The target is the ribonucleases P/MRP subunit Pop8-like domain-containing protein from Strophariaceae.

Target sequence: MQTTFLKAENFYFRLKVAPPTKNDLAIRKTIADALSQSFGQTSAATFLDILWTSEDGKECVIRVQRGDATKVAAALASWKELPRLSVSNESAFLPSILPTNGGL

Starting minibinder sequence: LSELVRRKIKKILRIIFRGEPDLEEEIDQLARIVNRIAEKNGRSAEDLSDKQLYRIIREVGKENPDGDYDKWKPFLENQ

The predicted pose of the binder on its target:
């Protein structure tokens, strides 16, 4: 039995986006479609925040609930449509995936 | 947790992310980590400059924040 629950409720992915896509709604729809394809329609309602999108549209950072992290990663890995969303980094701790262009 | 430290961290994260996402939980987590690092080194997090705080935030993401005192000492010095 777990006697300590972590206070970290969130999990973060840094994603490469190809072709570049700055539209948050398009990225959100893509992730919802990937979840629906891999895990069924109810999974499309998985909580998702887009925290940042790069100026060139080639990267973004998303926040999900920690319990959903494995499901989201699997859905994105199985997604074969455009735009492609590739996990470049992931962490339960946001500073671990900071944008490199934001001042190294 | 000090409101001054929280405000400085919030400012830094908004510069890094170039937006205004809701980061209250992330700020709380980071403030606790910064306080722990400062305390283990005999310092107060409120005494850290914006530059020191920025460096710490960038480095805790690369390293285990539970790391040894010696790891964080250079980032807490005035340099």
């Amino acid at each position: 039995m777990q006697t300590t629950f972590l206070k970290a409720e969130n999990f973060y992915f840094r994603l490469k986006v190809a072709p570049p896509t700055k539209n948050d709604l398009a990225i959100r729809k893509t992730i919802a479609d990937a979840l629906s394809q891999s895990f069924g329609q109810t999974s499309a309602a998985t909580f998702l925040d887009i925290l940042w999108t790069s100026e060139d549209g080639k990267e973004c950072v998303i926040r999900v609930q920690r319990g959903d992290a494995t499901k989201v990663a699997a859905a994105l890995a199985s997604w074969k449509e455009l735009p492609r969303l590739s996990v470049s980094n992931e962490s339960a701790f946001l500073p671990s995936i900071l944008p490199t262009n934001g001042g190294l | 947790l000090s409101e001054l430290v929280r405000r400085k961290i919030k400012k830094i994260l908004r510069i890094i992310f170039r937006g205004e996402p809701d980061l209250e939980e992330e700020i709380d987590q980071l403030a606790r980590i910064v306080n722990r690092i400062a305390e283990k080194n005999g310092r107060s997090a409120e005494d850290l400059s914006d530059k020191q705080l920025y460096r710490i935030i960038r480095e805790v993401g690369k390293e285990n924040p539970d790391g040894d005192y010696d790891k964080w000492k250079p980032f807490l010095e005035n340099q």

Every structure and binding outcome here is a prediction drawn from a computer model, not a measurement.

## Position 25

Is binding preserved with E to Q at position 25, in the binder's second helix? Yes, predicted binding is essentially preserved. Both side chains hydrogen-bond to target N10, so the charge seems dispensable. The starting design remains the parent, the best design so far, on which each variant is built.

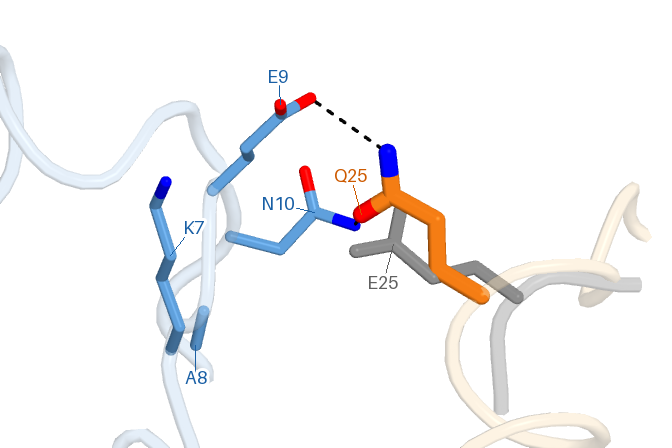
E to Q at position 25 beside target K7, A8, E9 and N10, with the old side chain gray, the new one orange and target residues blue. Only one of the repeated predictions is pictured each time, with dashes for its possible hydrogen bonds; the description keeps to bonds found in a majority of the models.

## Position 33

Does I to Y at position 33, in the second helix, damage binding? It doesn't; modelled binding is stable. Tyrosine lies against target F93 as isoleucine does, but the binder shifts. Its Q29 gains a hydrogen bond to the target's A92 backbone, while its V60 and G61 lose target F93 and S96. These changes may offset each other, and the parent stays.

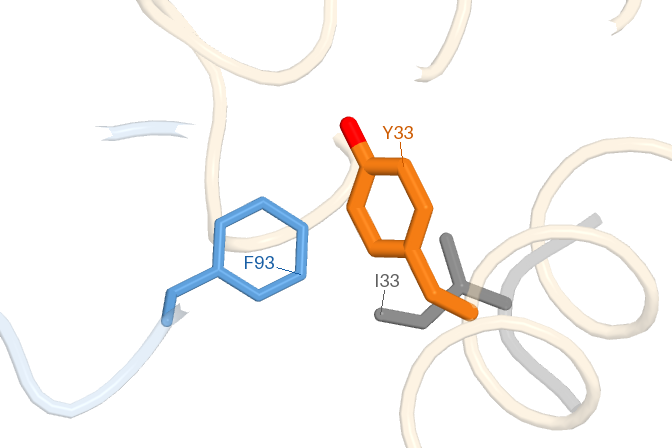
I to Y at position 33, with target F93.

## Positions 17 and 54

Gain, loss or no change from F to N at position 17, in the first helix, plus Y to W at position 54, in the third? A predicted loss. F17 rests on target W52, L94 and L98, whereas polar N17 only grazes L51 in a shifted pose. Y54 brushes target G102, and W54 reaches L104. Giving up hydrophobic packing at 17 is the likelier cause, though the substitutions are not separated.

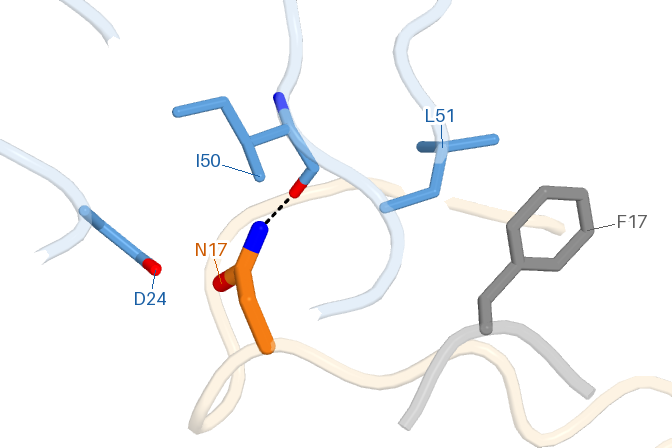
F to N at position 17 near target D24, I50 and L51, with the old binder laid onto the new pose.

## Positions 58 and 61

Does binding survive R to E at position 58 with G to T at position 61, both in the third helix? It is predicted to weaken, and the variant cannot be placed reliably. In the parent, R58 touches target L98 and hydrogen-bonds to the P99 backbone, while G61's backbone bonds to S96. Glutamate cannot donate arginine's hydrogen bond, and threonine may crowd a close approach; either could be responsible.

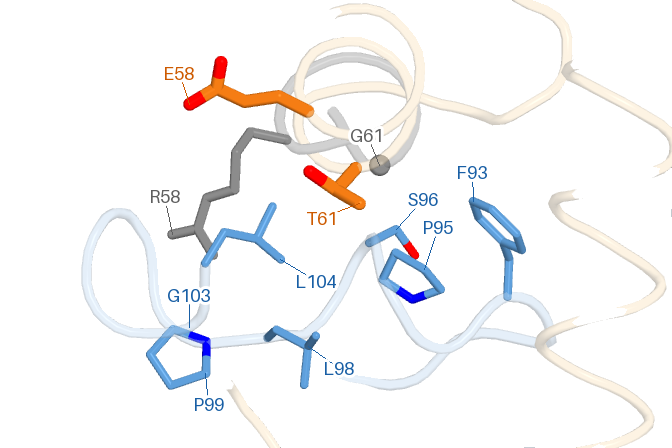
R to E at position 58 and G to T at position 61, with target F93, P95, S96, L98 and P99.

## Positions 17 and 30

Is binding harmed by F to E at position 17 with L to M at position 30? It is; computed binding suffers, again with no dependable pose. The parent's L30, in the second helix, covers target F93 and P95. Methionine stays hydrophobic, so a charge facing the nonpolar patch under F17 is the stronger suspect.

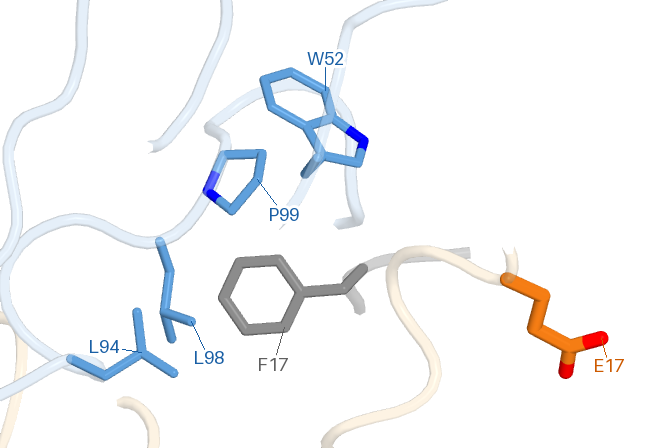
F to E at position 17, laid onto the parent's pose, with target W52, L94, L98 and P99.

## Positions 22 and 58

What comes of D to N at position 22, in the loop after the first helix, plus R to L at position 58? No real change is predicted. Residue 22 holds target R63 through its backbone, which asparagine also offers. L58 makes no lasting contact, but binder F17 and Y54 gain hydrogen bonds to target W52 and G102, perhaps compensating. The parent is kept.

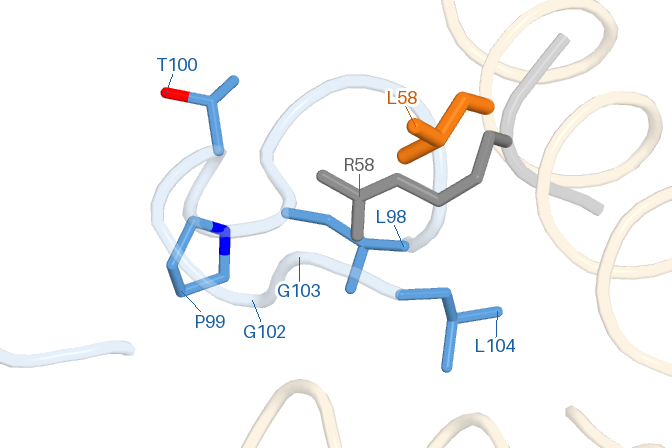
R to L at position 58, with target L98, P99, T100 and L104.

## Position 17

Is binding preserved with F to L at position 17? Preserved and improved, the model predicts. Leucine keeps target W52 and L98 while letting go of L94. A smaller hydrophobic side chain may fit more comfortably, though the contacts alone do not explain the gain. This variant becomes the parent.

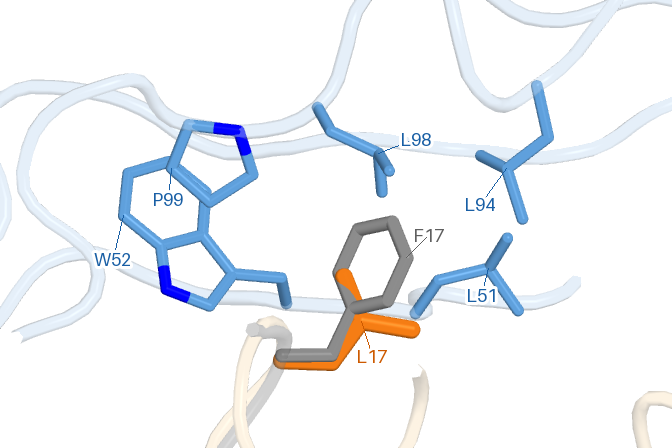
F to L at position 17, with target W52, L94 and L98.

## Position 26

Does E to K at position 26, in the second helix, damage binding? It does; predicted binding suffers badly. E26 hydrogen-bonds to target N10 and Y12, lies against Y12 and L94, and forms a salt bridge with R63. Lysine would probably repel that arginine. The binder adopts a different pose, with K26 against target F5 and paired with E9.

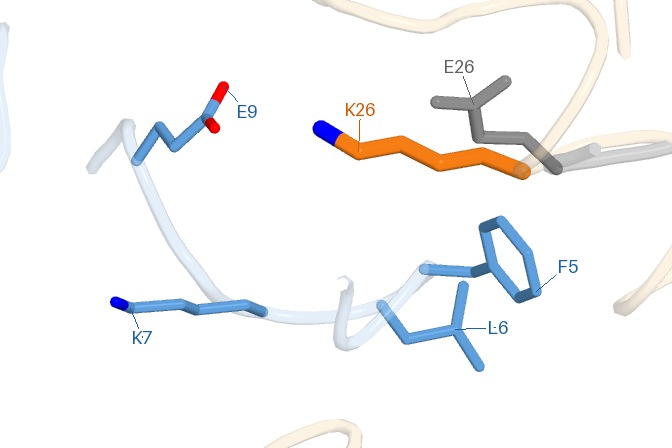
E to K at position 26 near target F5 and E9, with the old binder laid onto the new pose.

## Position 17 again

Gain, loss or no change from L to E at position 17? A large predicted loss. The packing on target W52 and L98 disappears, and glutamate ends up near the like charge of target E55. As the pose shifts, binder I16 also leaves target L98 and P99. Like the earlier variants here, this suggests the site needs a nonpolar side chain.

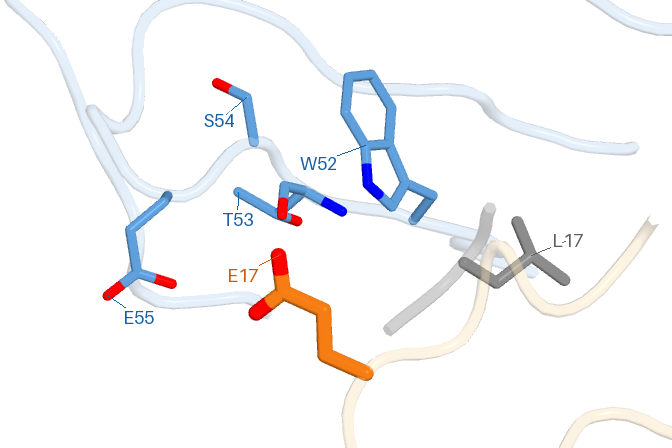
L to E at position 17 near target W52 and E55, with the old binder laid onto the new pose.

## Position 54

Does binding hold with Y to I at position 54? It holds and is predicted to improve. Y54 in the current parent already lies against target L104, and isoleucine does the same. A compact aliphatic group may suit that leucine better, although no new contact shows why. I54 is carried forward.

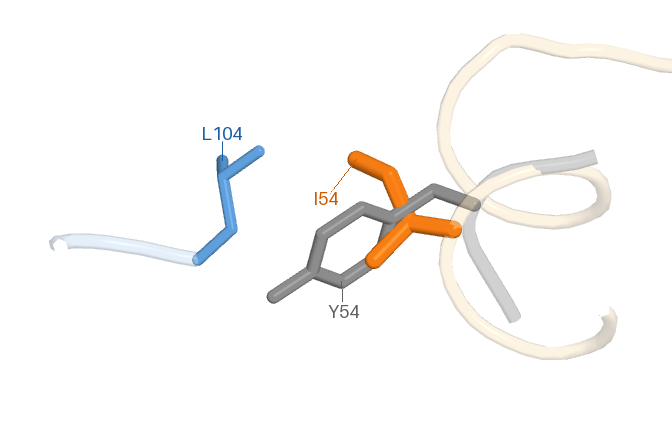
Y to I at position 54, with target L104.

## Position 57

Is binding harmed by I to L at position 57, in the third helix? It is, severely, in the model. I57 only skims target P95 and L98, and L57 skims P95 and L104. Yet binder I15, L17 and R58 lose their holds on target L104, W52 and P99, respectively. Isoleucine's shape may help seat the surrounding residues.

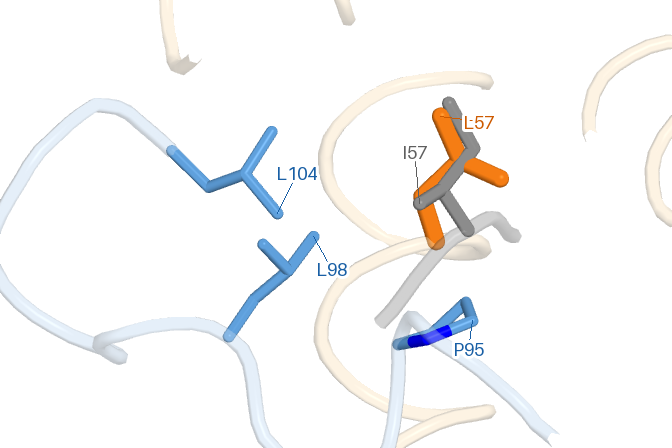
I to L at position 57, with target P95, L98 and L104.

## Position 21

What follows from P to I at position 21, in the loop after the first helix? A predicted loss. Isoleucine keeps proline's contact with target L51 and adds D49, and binder R18 finds new partners. However, the same holds of I15, L17 and R58 are lost. Proline's rigidity may keep the loop in a more useful shape.

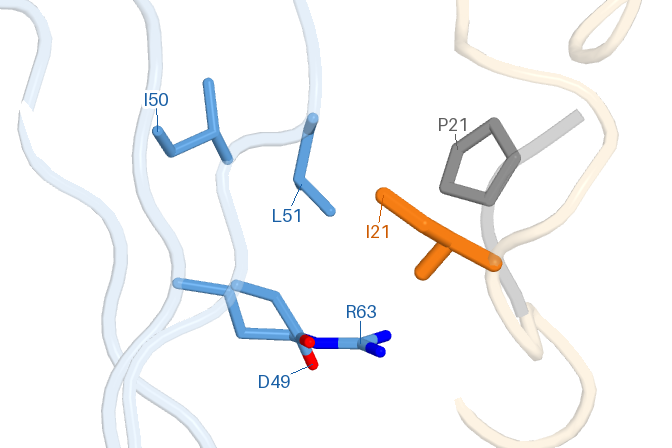
P to I at position 21, with target D49, I50, L51 and R63.

## Position 26 again

Is binding preserved with E to D at position 26? No, predicted binding falls sharply. Aspartate still bonds to target Y12 and R63 and touches L94, but it no longer packs against Y12, and binder L17 loses target W52. Charge alone seems insufficient: the shorter side chain may satisfy its partners only at a cost to the fit nearby.

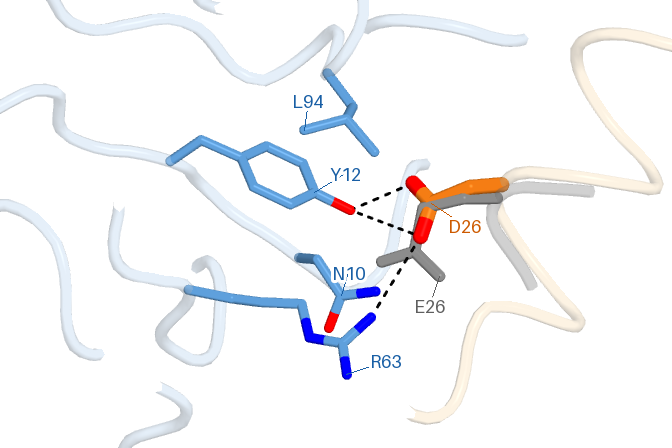
E to D at position 26, with target N10, Y12, R63 and L94.

## Positions 60 and 64

Does V to L at position 60, in the third helix, with N to G at position 64, in the following loop, damage binding? It doesn't; modelled binding improves. L60 meets target F93 as valine does, and G64 lightly touches that ring, where asparagine has no stable contact. Leucine may cover it better, or glycine may let the loop approach. Neither is tested alone, and both enter the parent.

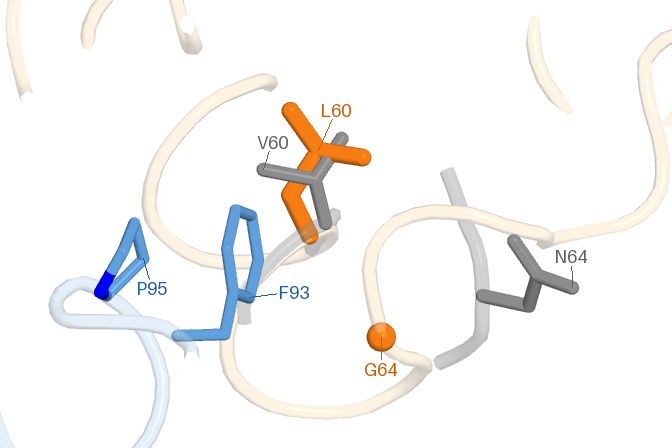
V to L at position 60 and N to G at position 64, with target F93 and P95.

## Position 57 again

Gain, loss or no change from I to M at position 57? A loss is predicted. Methionine brushes target P95 but no longer L98. Binder R58 loses its bond to target P99, and R18 its packing on target E55. As with leucine, the effects reach other residues, hinting that isoleucine's branching close to the backbone matters.

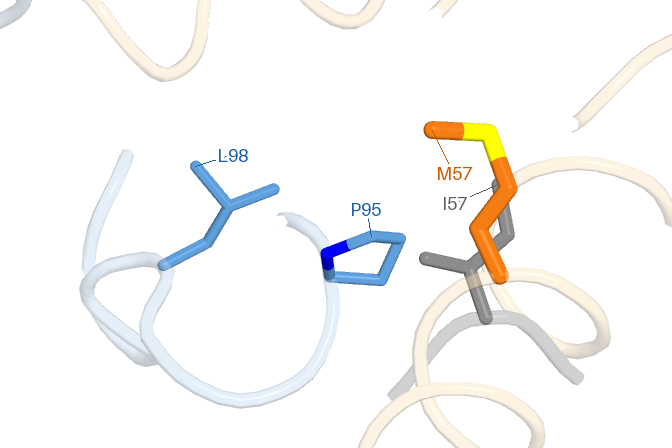
I to M at position 57, with target P95 and L98.

## Positions 21 and 58

Does binding survive P to I at position 21 together with R to F at position 58? It is reduced in the prediction. I21 still touches target L51, while F58 trades the P99 hydrogen bond for packing on target L104. Binder L17 loses target W52, and R18 loses its salt bridge to target E55. I21 is already unfavorable alone, so phenylalanine's share is unclear.

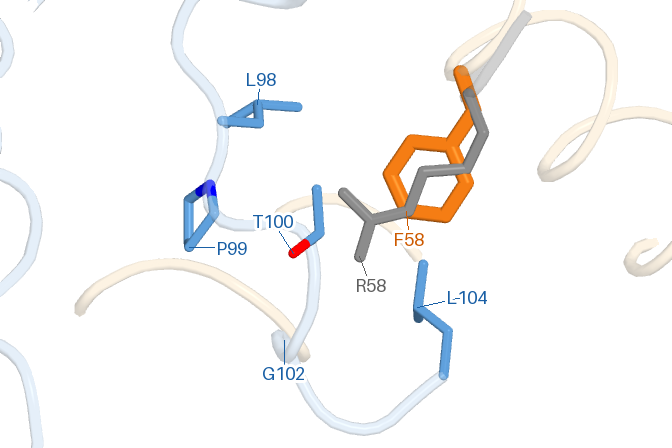
R to F at position 58, with target L98, P99, T100 and L104.

## Position 54 again

Is binding harmed by I to K at position 54? It is; computed binding suffers. Lysine stays against target L104 and adds a hydrogen bond to the G103 backbone. Meanwhile, binder L17, R18 and R58 give up contacts with target W52, E55 and P99, respectively. The new bond apparently does not repay those losses.

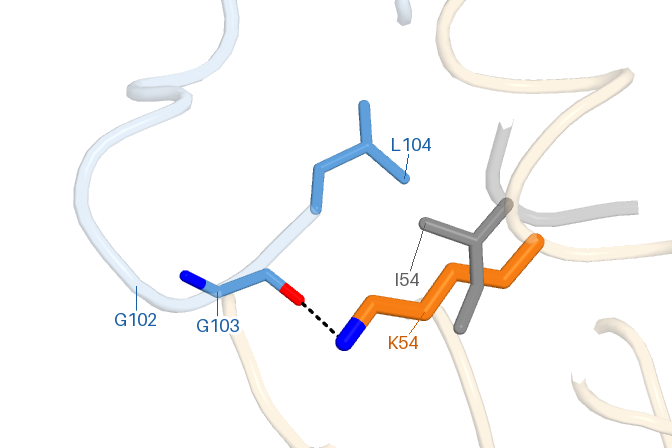
I to K at position 54, with target G102, G103 and L104.

## Positions 16 and 22

What comes of I to T at position 16, in the first helix, plus D to W at position 22? A predicted loss. Threonine keeps target L98, P99 and L104 as partners, and W22 keeps the backbone bond to target R63, but binder R58 swaps target P99 for L104. Threonine may cover this nonpolar surface less well, or tryptophan may disturb the loop.

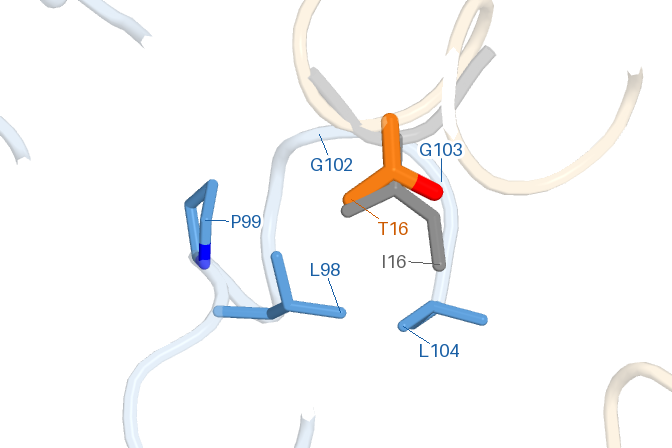
I to T at position 16, with target L98, P99 and L104.

## What this target favors

The best design carries F to L at position 17, Y to I at position 54, V to L at position 60 and N to G at position 64. It is predicted to bind far better than the starting design, with a confidently modelled interface.

Final sequence: LSELVRRKIKKILRIILRGEPDLEEEIDQLARIVNRIAEKNGRSAEDLSDKQLIRIIRELGKEGPDGDYDKWKPFLENQ

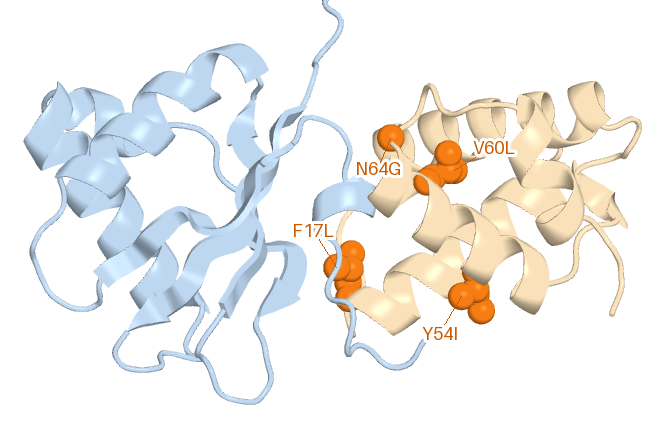
The final complex, with the target pale blue, the binder pale orange and side chains that differ from the start as orange spheres.

The predictions favor a mostly aliphatic binder surface. I16 and L17 cover the target's W52, L98 and P99 between them, I54 meets its L104, and L30, I33 and L60 gather around its F93, with G64 nearby. The key polar residue is binder E26, which seems to need both its charge and its length to engage target Y12 and R63. The binder's I57 and P21 are best kept, probably for their shapes.

There is more modelled freedom for glutamine at 25, tyrosine at 33, and asparagine at 22 paired with leucine at 58. The predictions argue against polar or charged residues at 17, lysine at 54 and a shortened or reversed charge at 26. They also caution against adding a contact at the expense of established ones, particularly binder L17 against target W52.